Substitutions in a nanobody designed against HPr

The starting design was a 123-residue nanobody that sat against a largely helical face of the bacterial phosphocarrier protein HPr. All structures and effects on binding described here were inferred by computation, and none was measured.

Target sequence: MKEVKVKVVNPTGLHARPASLLVKEAAKYKSSITLTKNGKDYNAKSIMSVMAMGAAMGEELVLKVNGEDEDVAVTTIKNLIESFKD

Starting design: EVQLLESGGGEVQPGGSLRLSCAASGFLIEDAFMSWYRQAPGKQREWVSIITGDDITDYAESVKGRFTISRDNAKNTLYLQMSSLRAEDTAVYYCARLSERRINPDHPSAEYWGQGTLVTVKP

Folding the sequences together gives this model.
Amino acid sequence: MKEVKVKVVNPTGLHARPASLLVKEAAKYKSSITLTKNGKDYNAKSIMSVMAMGAAMGEELVLKVNGEDEDVAVTTIKNLIESFKD
Amino acid sequence: EVQLLESGGGEVQPGGSLRLSCAASGFLIEDAFMSWYRQAPGKQREWVSIITGDDITDYAESVKGRFTISRDNAKNTLYLQMSSLRAEDTAVYYCARLSERRINPDHPSAEYWGQGTLVTVKP
């Protein structure tokens, strides 16, 4: 299992469009992918889960990835979240 | 003007199937996050399913494997295929367009709602 911190950097946060892109990318991996916000876990492969999380700019999340492709997945998902622009 | 018009509700026996439709006007459903919600008598409206513009779908746990959300972009119409229906699926079903903004997990946060279509699963 890999666990890293990731910070939401775009002004509007993980709203509908970034949430959809995150879920689409996360779905490519066999690993389970979880984001933790304020001690609550959200499934990064579930669009309703990510939208319910609703992370805002400046919020720090814990990205947890567990599976056979976890090394590639953790790097790719962290970079994606930190690359969103409005 | 945005309008959402549900149809396809009715009475069905347990184990039966129905297909709900939601005709949208005033926007392109392919550009939107579209959802189905339902409200049983005496209960709060609850989320059932979502489809995004990128064809990402998700379902409430109580309906996974039995319901399928889809859309026809040429007809600008959202669908909910329901199968293996149970008495607890009896509800008014609502089509909704969700905001681009963050959804409040404790409340429905749709921008627009249809008027609903009643599904009754006979005991």

Residues were numbered sequentially along each chain, without an antibody scheme. The binder's CDR2 supplied much of the interface: D54 paired with target R17, D58 hydrogen-bonded to target S46, and T52 and I56 rested on target I47. Alongside them, F33 of CDR1 covered target A16, I47 and M51, framework W47 met target M48, and CDR3 reached target A16, M51 and G54. Each design was compared with its parent, the best design up to that point.

The first design carried E100V, at a CDR3 glutamate that touched target A16 and shared a backbone hydrogen bond with it. Following this substitution, the nanobody was predicted to bind about as strongly as before, and the parent was kept. Valine still touched A16 but lost the bond, while binder I50 gained contact with target I47, so small changes may have offset one another.

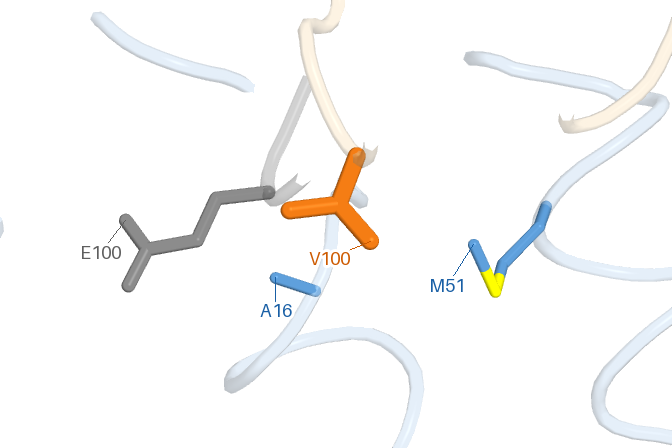
E100V beside target A16 and M51, with the old side chain gray, the new one orange and target residues blue. Here and below, any dashes link polar atoms that lie close in one sampled model; the discussion ignores those that don't recur across predictions.

D106S replaced a CDR3 aspartate with no lasting target contact. Predicted binding stayed put, and the substitution was set aside. Serine found no partner either, suggesting that this side chain mattered little.

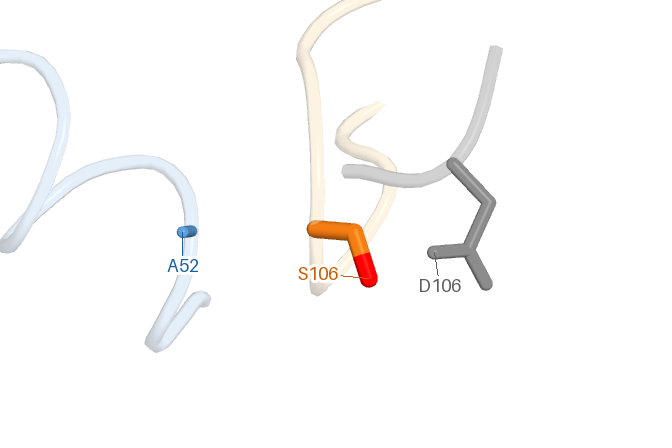
D106S near target A52, with the old binder laid onto the new pose.

D58Y replaced the aspartate that lay against target S46 and I47 and hydrogen-bonded to S46 and the M48 backbone. It was predicted to be strongly affinity-reducing and was dropped. No reliable pose emerged, so the new contacts were unknown; the ring may have been too bulky for this polar site.

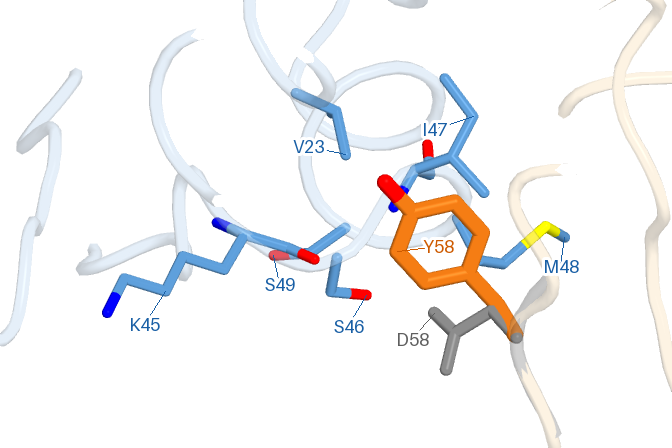
D58Y laid onto the parent's pose, near target S46, I47 and M48.

D54E+I103V altered the aspartate bonded to target R17 and S20 and a CDR3 isoleucine touching target M51. Predicted affinity turned out higher, and this design became the parent. E54 kept the salt bridge and hydrogen bond, and both it and binder T52 now rested against S20, whereas V103 had no stable contact. Glutamate's extra methylene may have improved the fit, although neither substitution was tested alone.

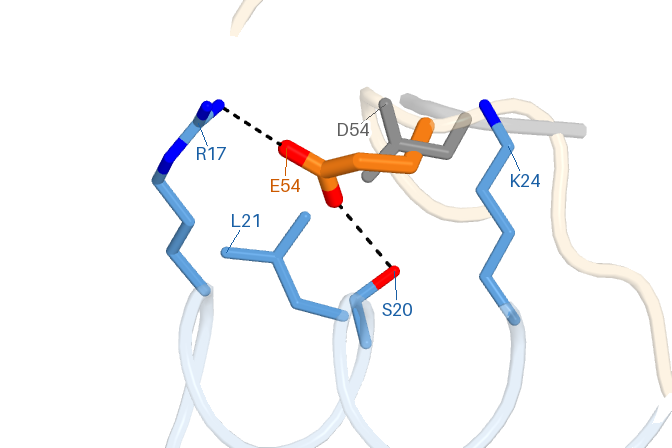
D54E beside target R17, S20, L21 and K24.

E54L exchanged that glutamate, the partner of target R17 and S20, for a hydrophobic residue. The modelled nanobody bound more weakly, and E54 was retained. Leucine touched target S20 and L21, but these contacts apparently could not replace a salt bridge and a hydrogen bond.

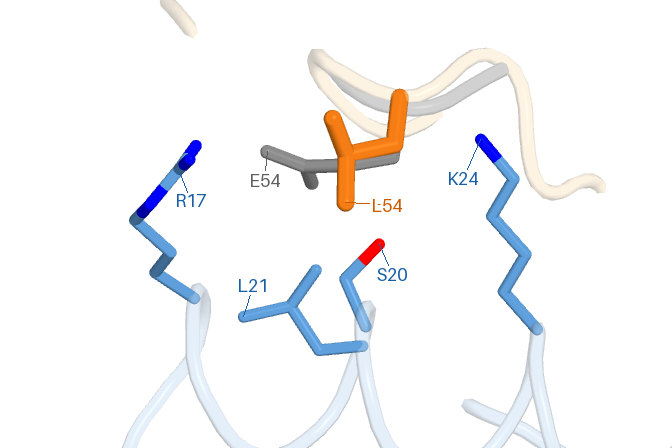
E54L beside target R17, S20, L21 and K24.

I56V shortened the side chain lying on target V23, K24 and I47. Predicted binding went up, and the substitution was carried forward. Valine kept all three contacts, and the backbone of binder E54 gained a hydrogen bond to K24. Removing one carbon perhaps let CDR2 settle more closely against the helix.

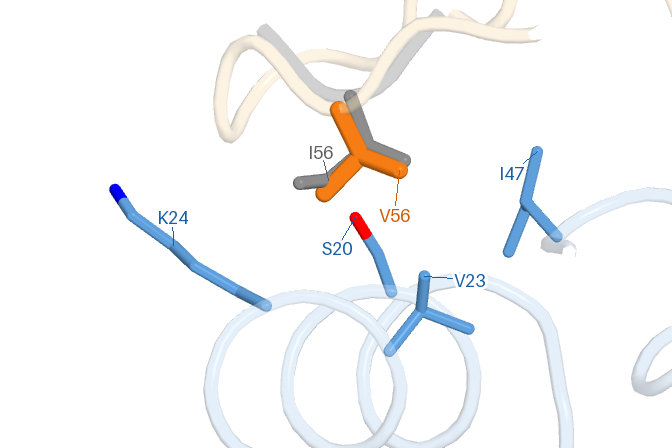
I56V among target S20, V23, K24 and I47.

N104S changed a CDR3 asparagine that made no persistent contact with HPr. The prediction was affinity-neutral, and the parent stood. Serine also stayed clear of the target, which probably explained the indifference.

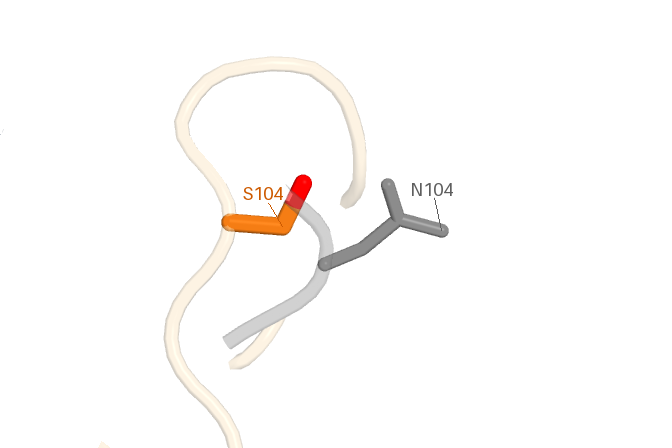
N104S, with no target residue close enough to draw.

V56T+R102L replaced the valine on target V23, K24 and I47 and a CDR3 arginine touching target G54. Computed affinity came out lower, and the pair was discarded. T56 formed hydrogen bonds to target S20 but left K24, L102 had no stable partner, and binder T52 lost target I47. Either a hydroxyl in a mostly nonpolar site or the lost CDR3 contact could have been responsible.

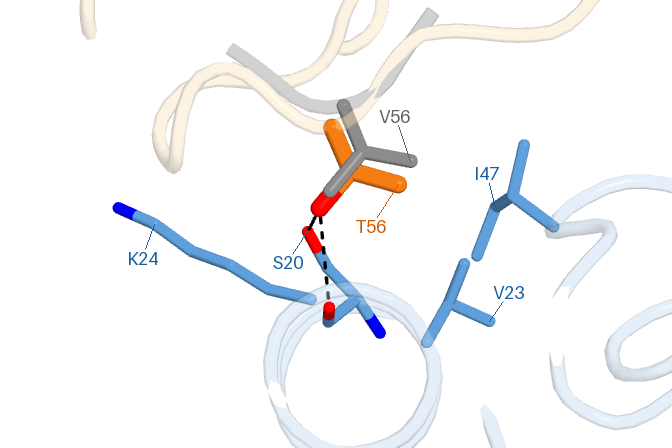
V56T among target S20, V23, K24 and I47.

E54G+V56L+V103I changed the glutamate bonded to target R17, S20 and K24, the valine on target V23, K24 and I47, and an unengaged CDR3 valine. This design was predicted to bind far more weakly and was abandoned. Binder G54 only grazed K24, L56 traded I47 for S20, and I103 reached target H15. Losing the salt bridge, along with binder T52's hold on S20, was a plausible cause, though the effects were not separable.

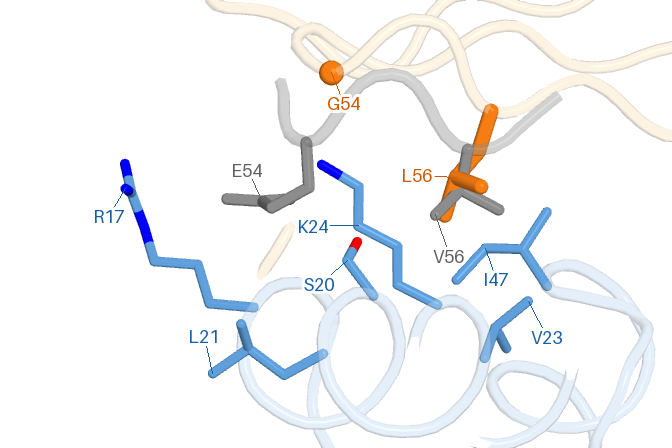
V56L and E54G near target R17, S20, V23, K24 and I47.

E54S+V56I+R102Y altered the same two CDR2 residues on the target's R17 to K24 stretch, plus the arginine on target G54. Predicted binding fell steeply, leaving the parent in place. I56 and Y102 preserved their predecessors' contacts, but S54 merely brushed target S20 and K24, and binder F33 and T52 both lost S20. Short, neutral serine could not bridge to R17, which probably contributed.

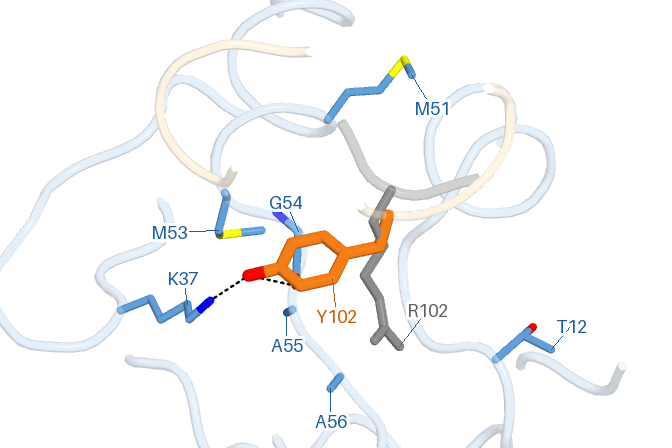
R102Y near target K37, M51 and G54.

D58W replaced an aspartate whose one contact in this parent was a hydrogen bond to target S46. The substitution was computed to be affinity-reducing and was not kept. Tryptophan spread over target S46, I47 and M48 without that bond. Together with the tyrosine result, this suggested that a compact polar group suited the site better than an aromatic surface.

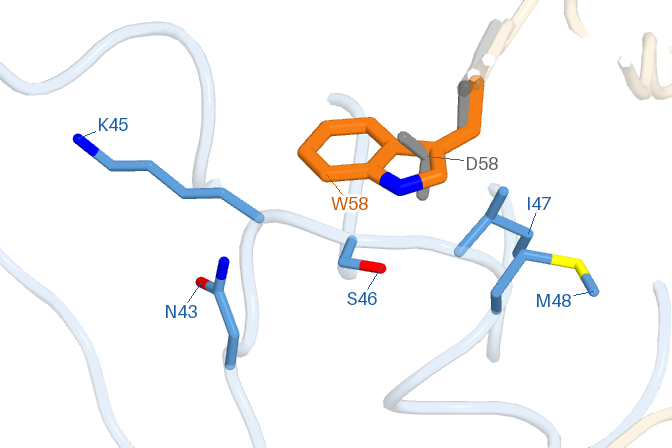
D58W beside target S46, I47 and M48.

E54D+D58N+R102H changed the residues that engaged, respectively, target R17, S20 and K24, target S46, and target G54. Predicted affinity proved lower, and the parent remained. D54 kept the salt bridge, N58 kept the S46 bond and added contacts, and H102 moved to target H15. These contacts did not readily explain the decline, though shorter reach at binder position 54 or lost charge at 58 might have mattered.

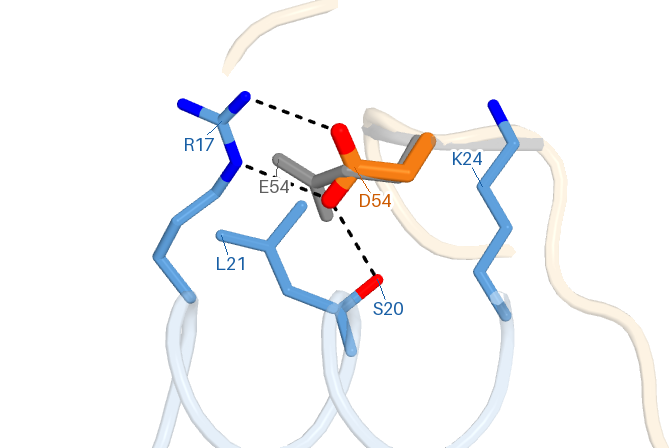
E54D beside target R17, S20, L21 and K24.

N104D placed a negative charge at the CDR3 asparagine that lacked a target partner. The nanobody was expected to bind about as strongly as before, and the change was not adopted. Aspartate, like serine, appeared to lie outside the interface.

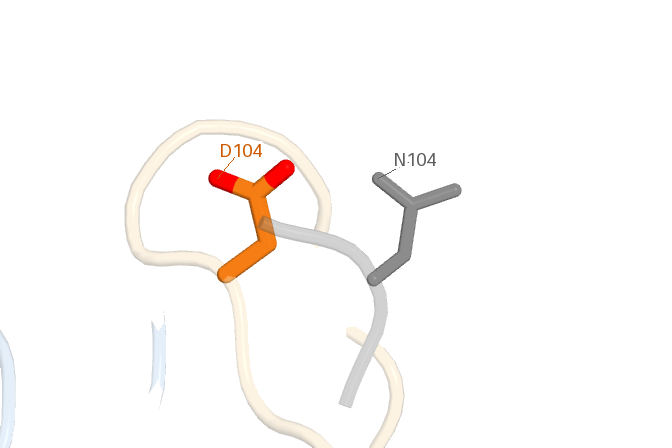
N104D, with the old binder laid onto the new pose and no target residue close enough to draw.

T52I+E54D+D58E replaced the threonine that hydrogen-bonded to target S20 and touched I47, together with the acidic partners of target R17 and S46. Modelled binding dropped sharply, and the design was rejected. E58 added bonds to the target backbone, but I52 lost the S20 bond, D54 disengaged, and binder V56 left target V23 and I47. Since aspartate had reached R17 in other designs, the combination probably displaced the loop.

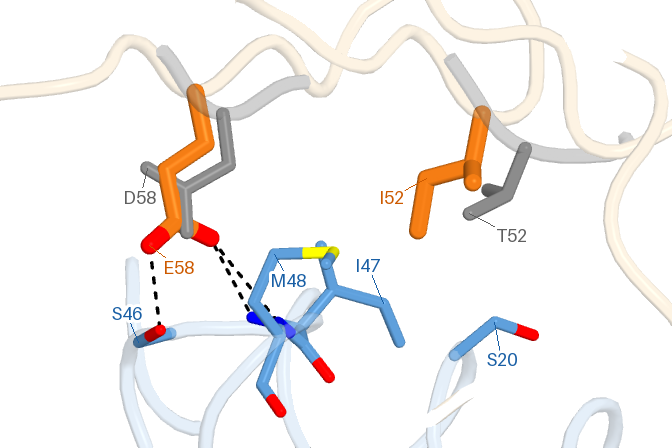
D58E and T52I near target S20, S46, I47 and M48.

F33W enlarged the CDR1 ring that lay on target A16, S20, I47 and M51. It was predicted to be affinity-enhancing and gave the new parent. Tryptophan touched the same residues, but the pose shifted: binder D58 bonded to the backbone of target M48, and binder V103 and P105 came against that methionine. The larger ring seemed to seat the surrounding loops more favorably.

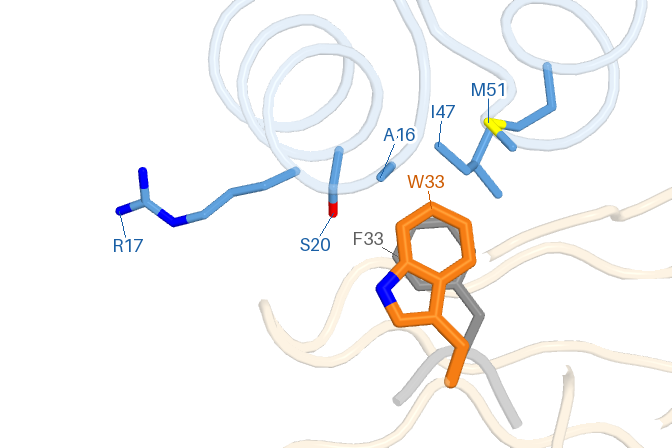
F33W among target A16, R17, S20, I47 and M51.

L28T+S99N+N104S changed one CDR1 and two CDR3 residues, none in sustained contact with HPr. Predicted affinity turned out higher, and all three were carried forward. The new residues had no stable target partners either, so contacts did not explain the gain. An effect on loop conformation was possible; N104S alone had been neutral in an earlier parent.

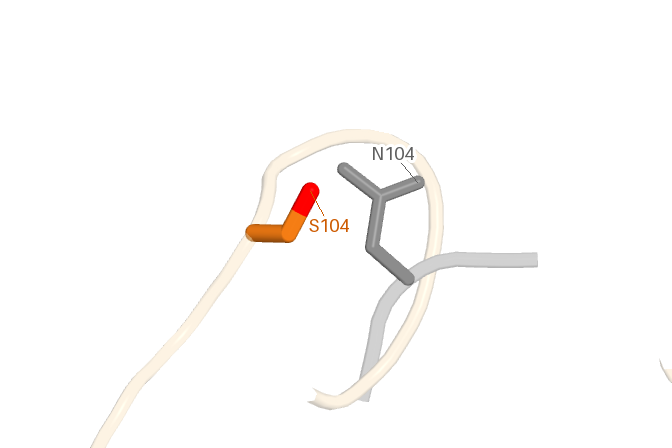
N104S, with the old binder laid onto the new pose and no target residue near enough to show.

T52N replaced the threonine that rested on target S20 and I47 and hydrogen-bonded to S20. Following this substitution, the nanobody was predicted to bind far more weakly, and T52 stayed. Asparagine kept a hydrogen bond but lost the packing, while binder W33 lost its contact with S20 and E54 its bond to it. Threonine's branched shape probably supported both neighbors.

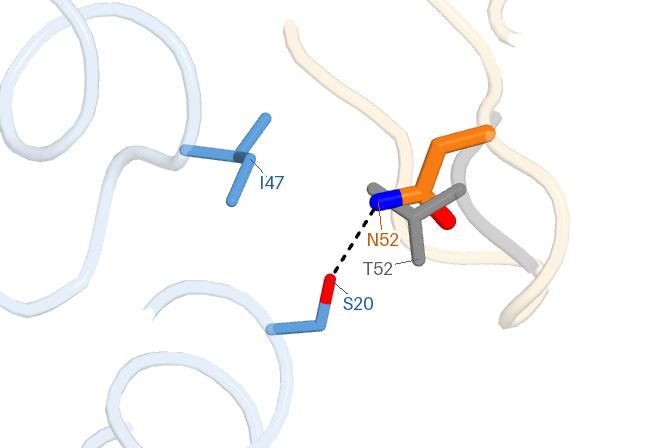
T52N beside target S20 and I47.

The best design overall carried L28T+F33W+D54E+I56V+S99N+I103V+N104S. It was predicted to bind far better than the starting design, with a confidently modelled interface.

Final design: EVQLLESGGGEVQPGGSLRLSCAASGFTIEDAWMSWYRQAPGKQREWVSIITGEDVTDYAESVKGRFTISRDNAKNTLYLQMSSLRAEDTAVYYCARLNERRVSPDHPSAEYWGQGTLVTVKP

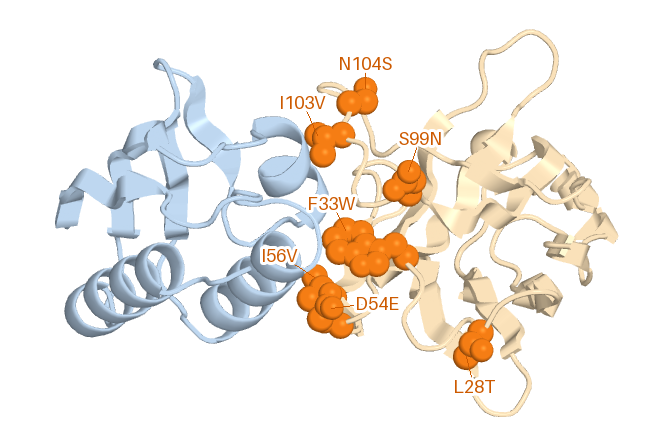
The final complex, with HPr pale blue, the binder pale orange and side chains that differ from the start as orange spheres.

The predictions favored a binder that covered HPr's hydrophobic patch at A16, V23, I47, M48 and M51 while bonding to its polar rim at R17, S20 and S46. On the binder, the cover came from a large aromatic residue at 33, preferably tryptophan, and a small hydrophobic one at 56, preferably valine, with the unvaried W47 and I50 on target M48. The rim was best served by glutamate at binder position 54, aspartate at 58, and threonine at 52, which both packed and hydrogen-bonded. The predictions disfavored uncharged residues at 54, aromatic rings at 58 and the replacements tried at 52, whereas single substitutions at CDR3 positions 100, 104 and 106 made little difference.